Target: TlpA disulfide reductase family protein from Achromobacter.

Target sequence: MRRLPWTCLALCAATAIASAQPRPVSRPPAGQAWDFSLPALDGGRFVRLASLEGPVLVNFWSRDCPPCVTELPRLQRFADAHPAWTVLLVSTDAPAAATEFARRHDVRLPVLRPGGNVVALMRAAGNRGGALPLTVATR

Starting Fv, numbered sequentially along each chain: VH: QVQLKQSGPGLVAPSQSLSITCTVSGFELFLLHISWVRQPPGKGLEWLGVIWTAGIKYYNSALKSRLTISKDNSKSQVFLKMNSLQSEDTARYYCASLSYYPRPMDYWGQGTSVTVSA VL: DVLMTQSPLSLPVSLGDQASISCRSSQSLLDSDGDTSLEWYLQKPGQSPKLLIYKVSNRASGVPNRFSGSGSGTDFTLKISRVEAEDLGVYYCFQTLNNLGTFGGGTKLEIK

All structures and binding outcomes here were computed, not measured.

## Step 1

VH I56V and VL K55L changed the second CDR of each chain. The starting design had no reliable pose, so neither old residue had assignable contacts. Owing to these swaps, the predicted complex weakened. The variant also lacked a reliable pose, leaving the drop uncertain and unexplained. The starting design remained the parent.

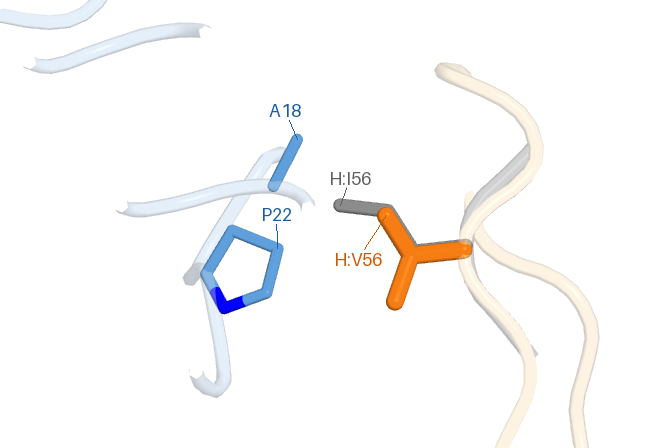
VH I56V near target A18 and P22, with the old binder overlaid on the new pose (old side chain gray, new orange, target blue). The close-ups each come from a single predicted structure, whose polar contacts are dashed; the text follows the consensus of the predictions, so the two can differ.

## Step 2

VH W52R replaced a CDR-H2 tryptophan whose contacts were likewise undefined. The mutant showed enhanced predicted binding and became the parent. A credible pose emerged, with VH R52 forming a salt bridge to target D106 and lying against target R108 despite their like charges. The charge pair probably helped anchor the loop.

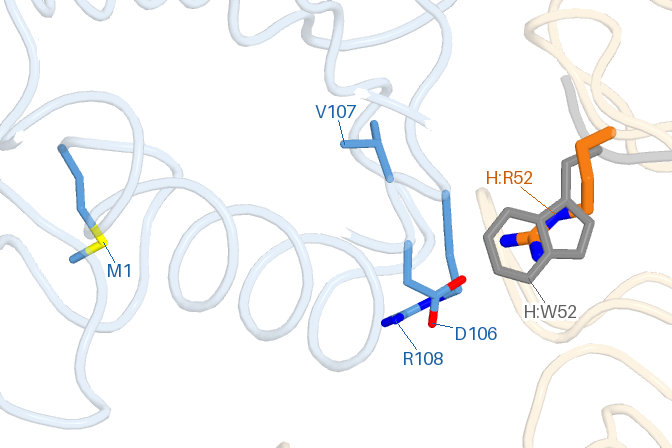
VH W52R with target M1, D106, V107 and R108.

## Step 3

VH E28K reversed a CDR-H1 charge that paired with target R45, and VL N99Y replaced a CDR-L3 hydrogen bond partner of target D106. Following these swaps, the binder was predicted to bind far more weakly, and both were dropped. No dependable pose remained. Lysine may have repelled target R45, or tyrosine may have crowded target D106.

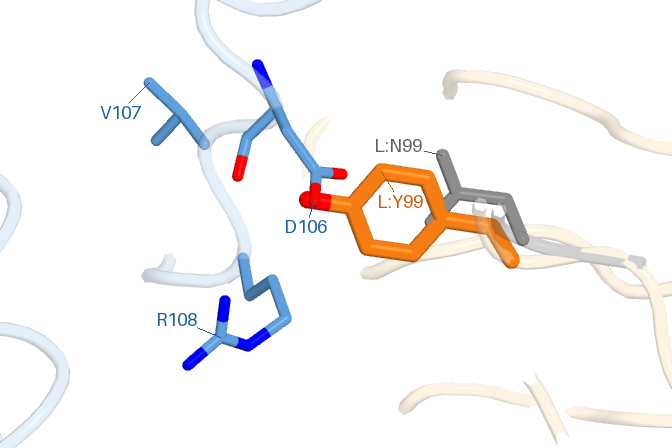
VL N99Y overlaid on the parent's pose, with target D106, V107 and R108.

## Step 4

This step combined VH F30W, H33E, T53V and I56D. In CDR-H1, F30 had packed against target V47, L88, P110 and L112, while H33 lay against target R108 and hydrogen-bonded to its backbone. In CDR-H2, T53 had touched target P110, and I56 target A102 and R103.

Owing to the four swaps, the modelled complex weakened sharply, and the parent stayed. The pose became unreliable. Extra bulk at VH 30 or new charges on packed surfaces could have been responsible, but none was tested alone.

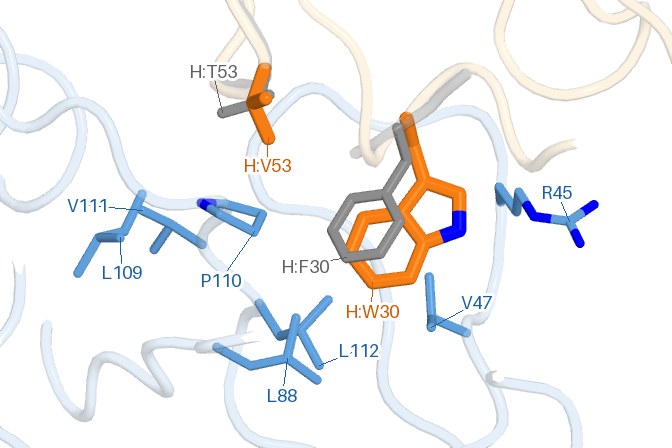
VH F30W and T53V overlaid on the parent's pose, with target V47, L88, P110 and L112.

## Step 5

The swaps were VH L31V, I56V and K57Y, with VL D35G. VH L31 had packed against target T86 and P110, and VH I56 against target A102 and R103. VH K57 had no stable partner, and VL D35 sat near the like-charged target D80.

The mutant preserved predicted binding and was not adopted. VH V31 kept only target P110, VH V56 kept both partners, and the other two new residues made no lasting contact. VH K71 reached target D42, while CDR-H3 lost contacts with target P83 and R108. Relief of charge repulsion may have offset the lost packing.

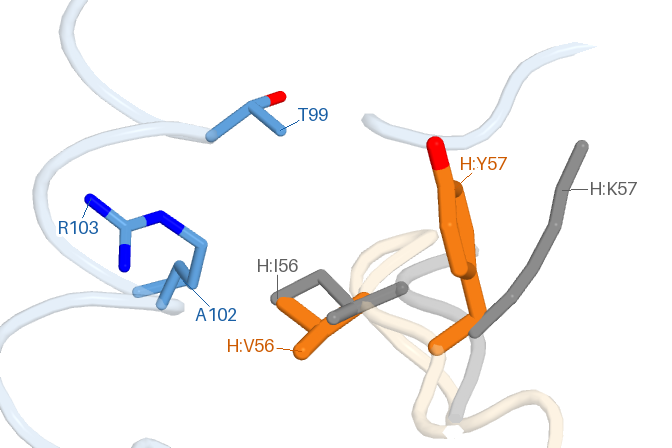
VH I56V and K57Y with target T99, A102 and R103.

## Step 6

VH Y101S was paired with VL N99R. The CDR-H3 tyrosine had packed against target A79, R108, L109 and P110 and hydrogen-bonded to the target V87 backbone; the asparagine had bonded to target D106.

Following these swaps, the binder was expected to bind more strongly, and both were kept. VH S101 touched only target D80. VL R99 formed a salt bridge with target D106 and hydrogen bonds to the backbone of target R103 and R104. Either those bonds or a less crowded CDR-H3 could explain the gain.

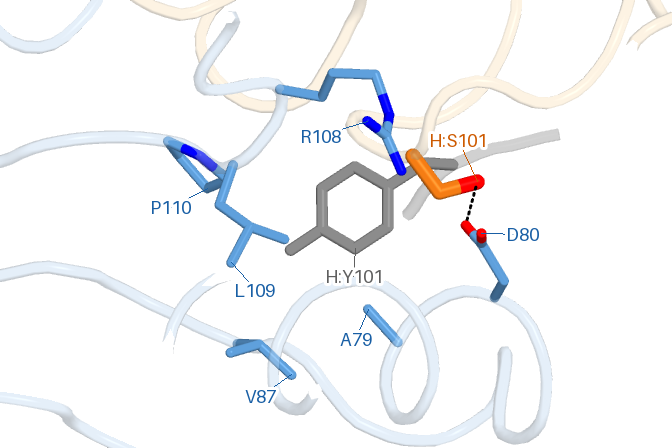
VH Y101S with target A79, D80, V87, R108, L109 and P110.

## Step 7

VH A54V enlarged a CDR-H2 residue that touched target V111. Owing to this swap, the predicted complex strengthened, giving a new parent. Valine reached target L41 as well as V111, probably filling the hydrophobic patch better. Framework VH N73 and S74 settled against target G44 and VH R103 bonded to target T86, although VH T53 lost a hydrogen bond to the target L109 backbone.

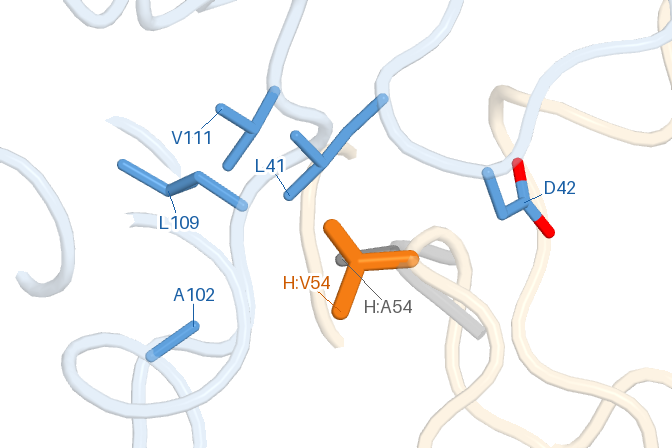
VH A54V with target L41, D42, A102, L109 and V111.

## Step 8

VH P104I replaced a CDR-H3 proline resting on target P83. The mutant left predicted binding about the same and was set aside. Isoleucine found no stable partner, but VH S101 gained hydrogen bonds to target D80 and R108, and VH R103 to the target P83 backbone, possibly compensating.

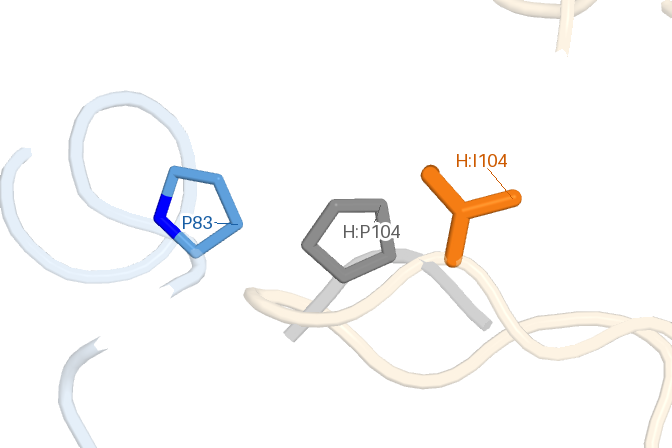
VH P104I with target P83.

## Step 9

VH V54D and Y100K came with VL D33E and D35E. VH V54 had packed against target L41 and V111, and VH Y100 against target D80. In CDR-L1, D33 had grazed target P73 and R77, while D35 lay against target R77 and near target D80.

Following these swaps, the binder was predicted to bind much more weakly, and all were discarded. No trustworthy pose survived. Aspartate on the hydrophobic patch was a plausible cause, though the other swaps may have contributed.

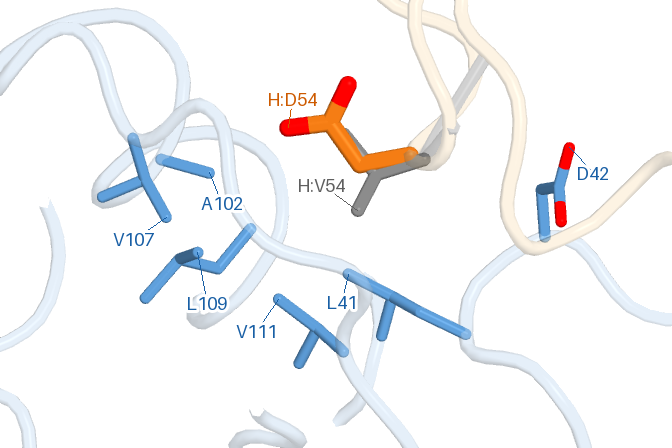
VH V54D overlaid on the parent's pose, with target L41, D42 and V111.

## Step 10

VH P102R replaced a CDR-H3 proline that packed against target P110. Owing to this swap, the computed complex strengthened, and the variant became the parent. Arginine lay against target D80 and the like-charged target R108. VH Y100 gained packing with target L109 and P110 and a hydrogen bond to the target V87 backbone, while a few contacts elsewhere lapsed. Both attraction to target D80 and the repositioned tyrosine probably helped.

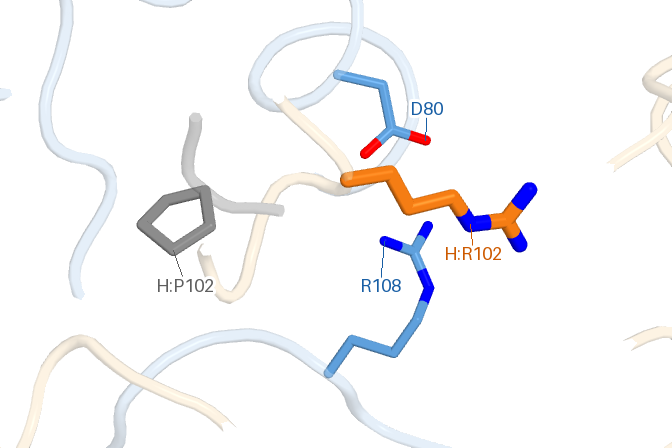
VH P102R with target D80 and R108, the old binder overlaid on the new pose.

## Step 11

VH R52W and R102P restored two starting residues, alongside VH V54T and Y100R. VH R52 had paired with target D106, and VH R102 lay against target D80 and R108. VH V54 had touched target L41, P110 and V111, while VH Y100 held target V87 and R108 through P110.

The mutant roughly preserved predicted binding, so the parent stayed. VH W52 packed along target D106, V107 and R108, and VH T54 kept target V111. VH R100 had no stable contact, and VH P102 only brushed target D80. Tryptophan packing and a new salt bridge from VL K55 to target D80 may have covered the losses. Neither of the parent's two arginines was indispensable in this combination.

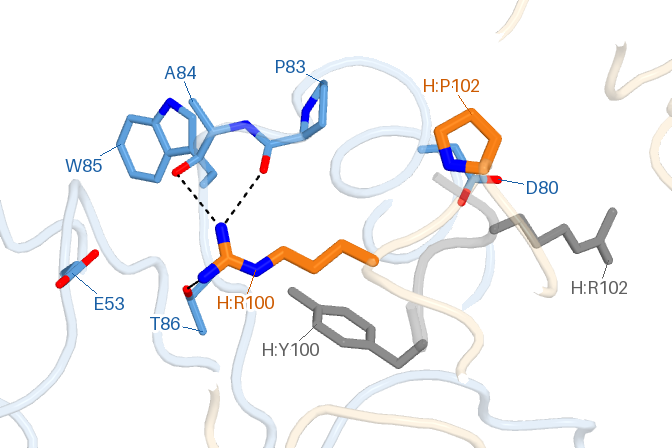
VH Y100R and R102P with target D80, P83, W85 and T86, the old binder overlaid on the new pose.

## Step 12

VH T53R replaced the CDR-H2 threonine against target P110. Following this swap, the binder was expected to bind far more weakly, and it was dropped. The pose was no longer credible. A long, charged side chain probably could not fit this close, nonpolar contact.

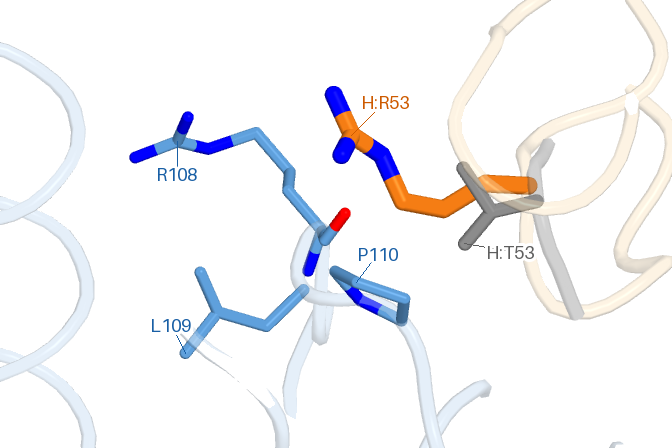
VH T53R overlaid on the parent's pose, with target R108, L109 and P110.

## Step 13

VL L100I changed a CDR-L3 residue with no stable target contact. With this swap the modelled complex held about as before, and the parent stayed. Isoleucine also remained off the target, which likely explained the indifference; only a contact between VH S101 and target A79 disappeared.

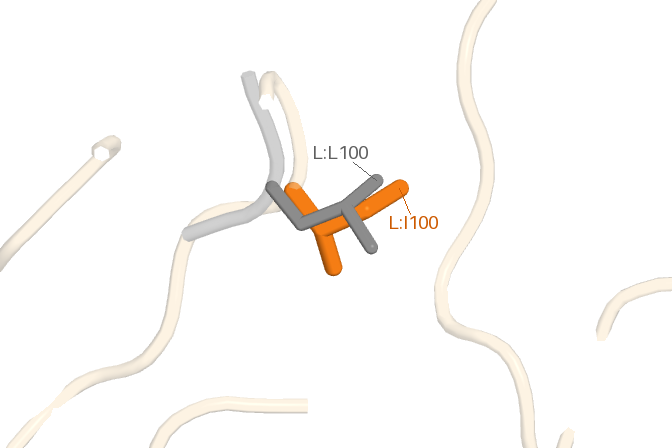
VL L100I, with no target residue close enough to draw.

## Step 14

VH E28P and P104G were combined with VL R99N and L100I. VH E28 had formed a salt bridge with target R45, and VL R99 had bonded to target D106 and the target R103 backbone. The other two had no lasting contacts.

The mutant showed enhanced predicted binding, and all four swaps were kept. VH P28 only grazed target R45, VL N99 hydrogen-bonded to target D106 and R108, and VH G104 and VL I100 stayed clear. VH N73 gained contact with target R45, and VH Y100 with target A79. Two salt bridges were lost, so the contacts did not readily explain the gain; altered loop shapes may have mattered.

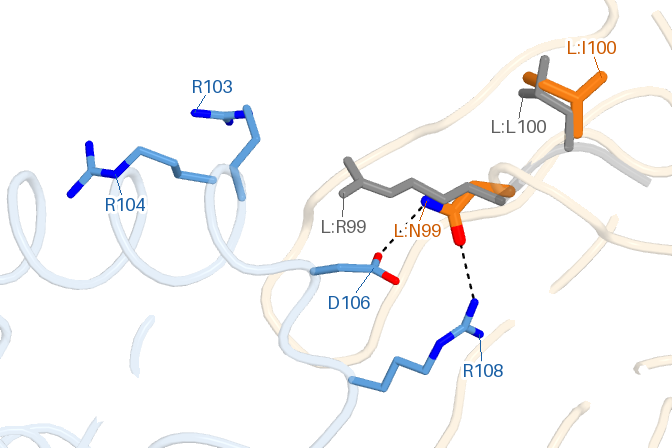
VL R99N and L100I with target R103, R104, D106 and R108.

## Step 15

VH F30Y added a hydroxyl to the ring packed against target R45, V47 and P110. Following this swap, the binder was predicted to bind about as strongly as before, and the parent stayed. Tyrosine kept target R45 and V47 but lost P110, and VH N73 lost target R45. The ring apparently supplied most of what was needed.

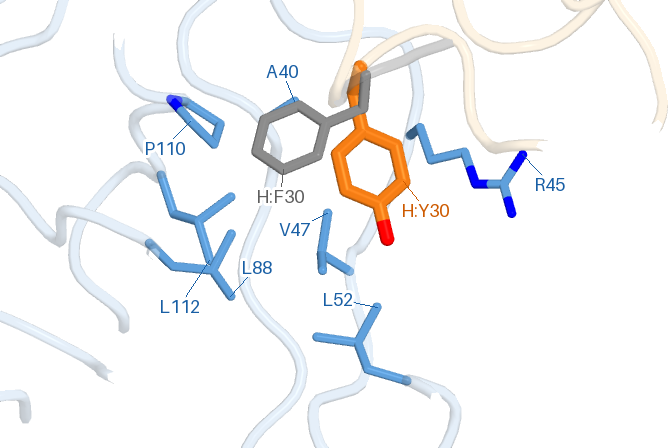
VH F30Y with target R45, V47, L88, P110 and L112.

## Step 16

VH S101G trimmed a serine that only skimmed target Q76, A79 and D80. With this swap the predicted complex stayed intact, and the parent was retained. Glycine skimmed the same residues, suggesting that the hydroxyl contributed little.

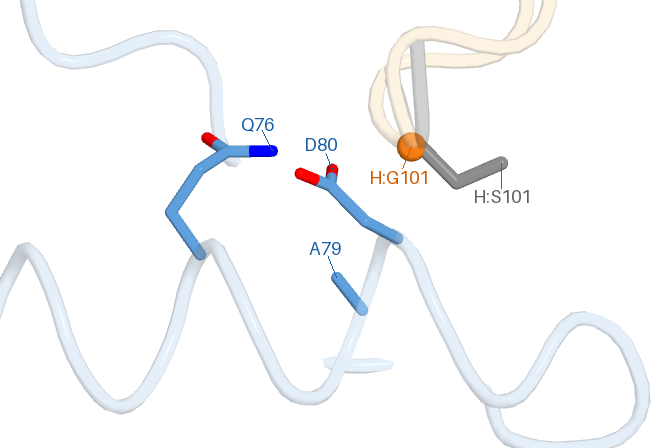
VH S101G with target Q76, A79 and D80.

## Final design

The best design came from step 14 and carried VH E28P, W52R, A54V, Y101S, P102R and P104G, plus VL L100I. Its predicted binding was far better than the start's, with a confidently modelled interface.

Final sequence: VH: QVQLKQSGPGLVAPSQSLSITCTVSGFPLFLLHISWVRQPPGKGLEWLGVIRTVGIKYYNSALKSRLTISKDNSKSQVFLKMNSLQSEDTARYYCASLSYSRRGMDYWGQGTSVTVSA VL: DVLMTQSPLSLPVSLGDQASISCRSSQSLLDSDGDTSLEWYLQKPGQSPKLLIYKVSNRASGVPNRFSGSGSGTDFTLKISRVEAEDLGVYYCFQTLNNIGTFGGGTKLEIK

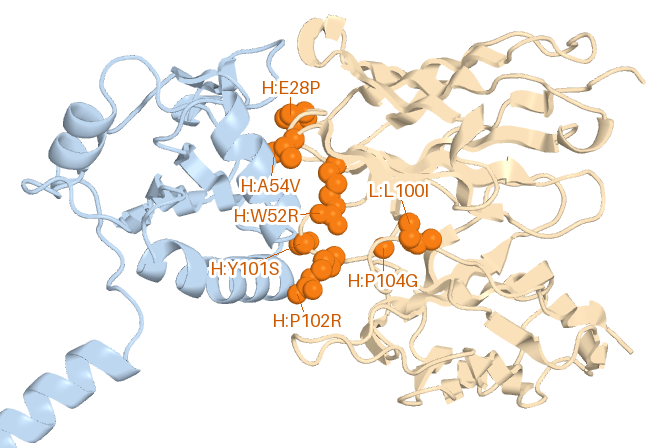
The whole final complex, with the target pale blue, the binder pale orange and side chains differing from the start as orange spheres.

## What the predictions favored

The predictions favored nonpolar cover for target L41, V47, P110 and V111: phenylalanine or tyrosine at VH 30, an aliphatic residue at VH 31, compact threonine at VH 53 and valine at VH 54. Isoleucine or valine at VH 56 packed against target A102 and R103, and VH Y100 spanned target A79, L109 and P110.

Polar partners surrounded this packing. VH R52, VH H33 and VL N99 engaged target D106 through R108. VH R102 and VL K55 paired with target D80, VH R103 bonded to its backbone, and framework VH K71, N73 and S74 held target D42 through R45. Arginine at VH 52 and 102 each helped when introduced alone, though both could be replaced in one combination. Serine or glycine sufficed at VH 101, while VH 104 and VL 100 were tolerant.

The clearest thing to avoid was arginine at VH 53. Aspartate at VH 54 or 56, tryptophan at VH 30, glutamate at VH 33, lysine at VH 28 and tyrosine at VL 99 were also suspect, but each appeared only among other swaps.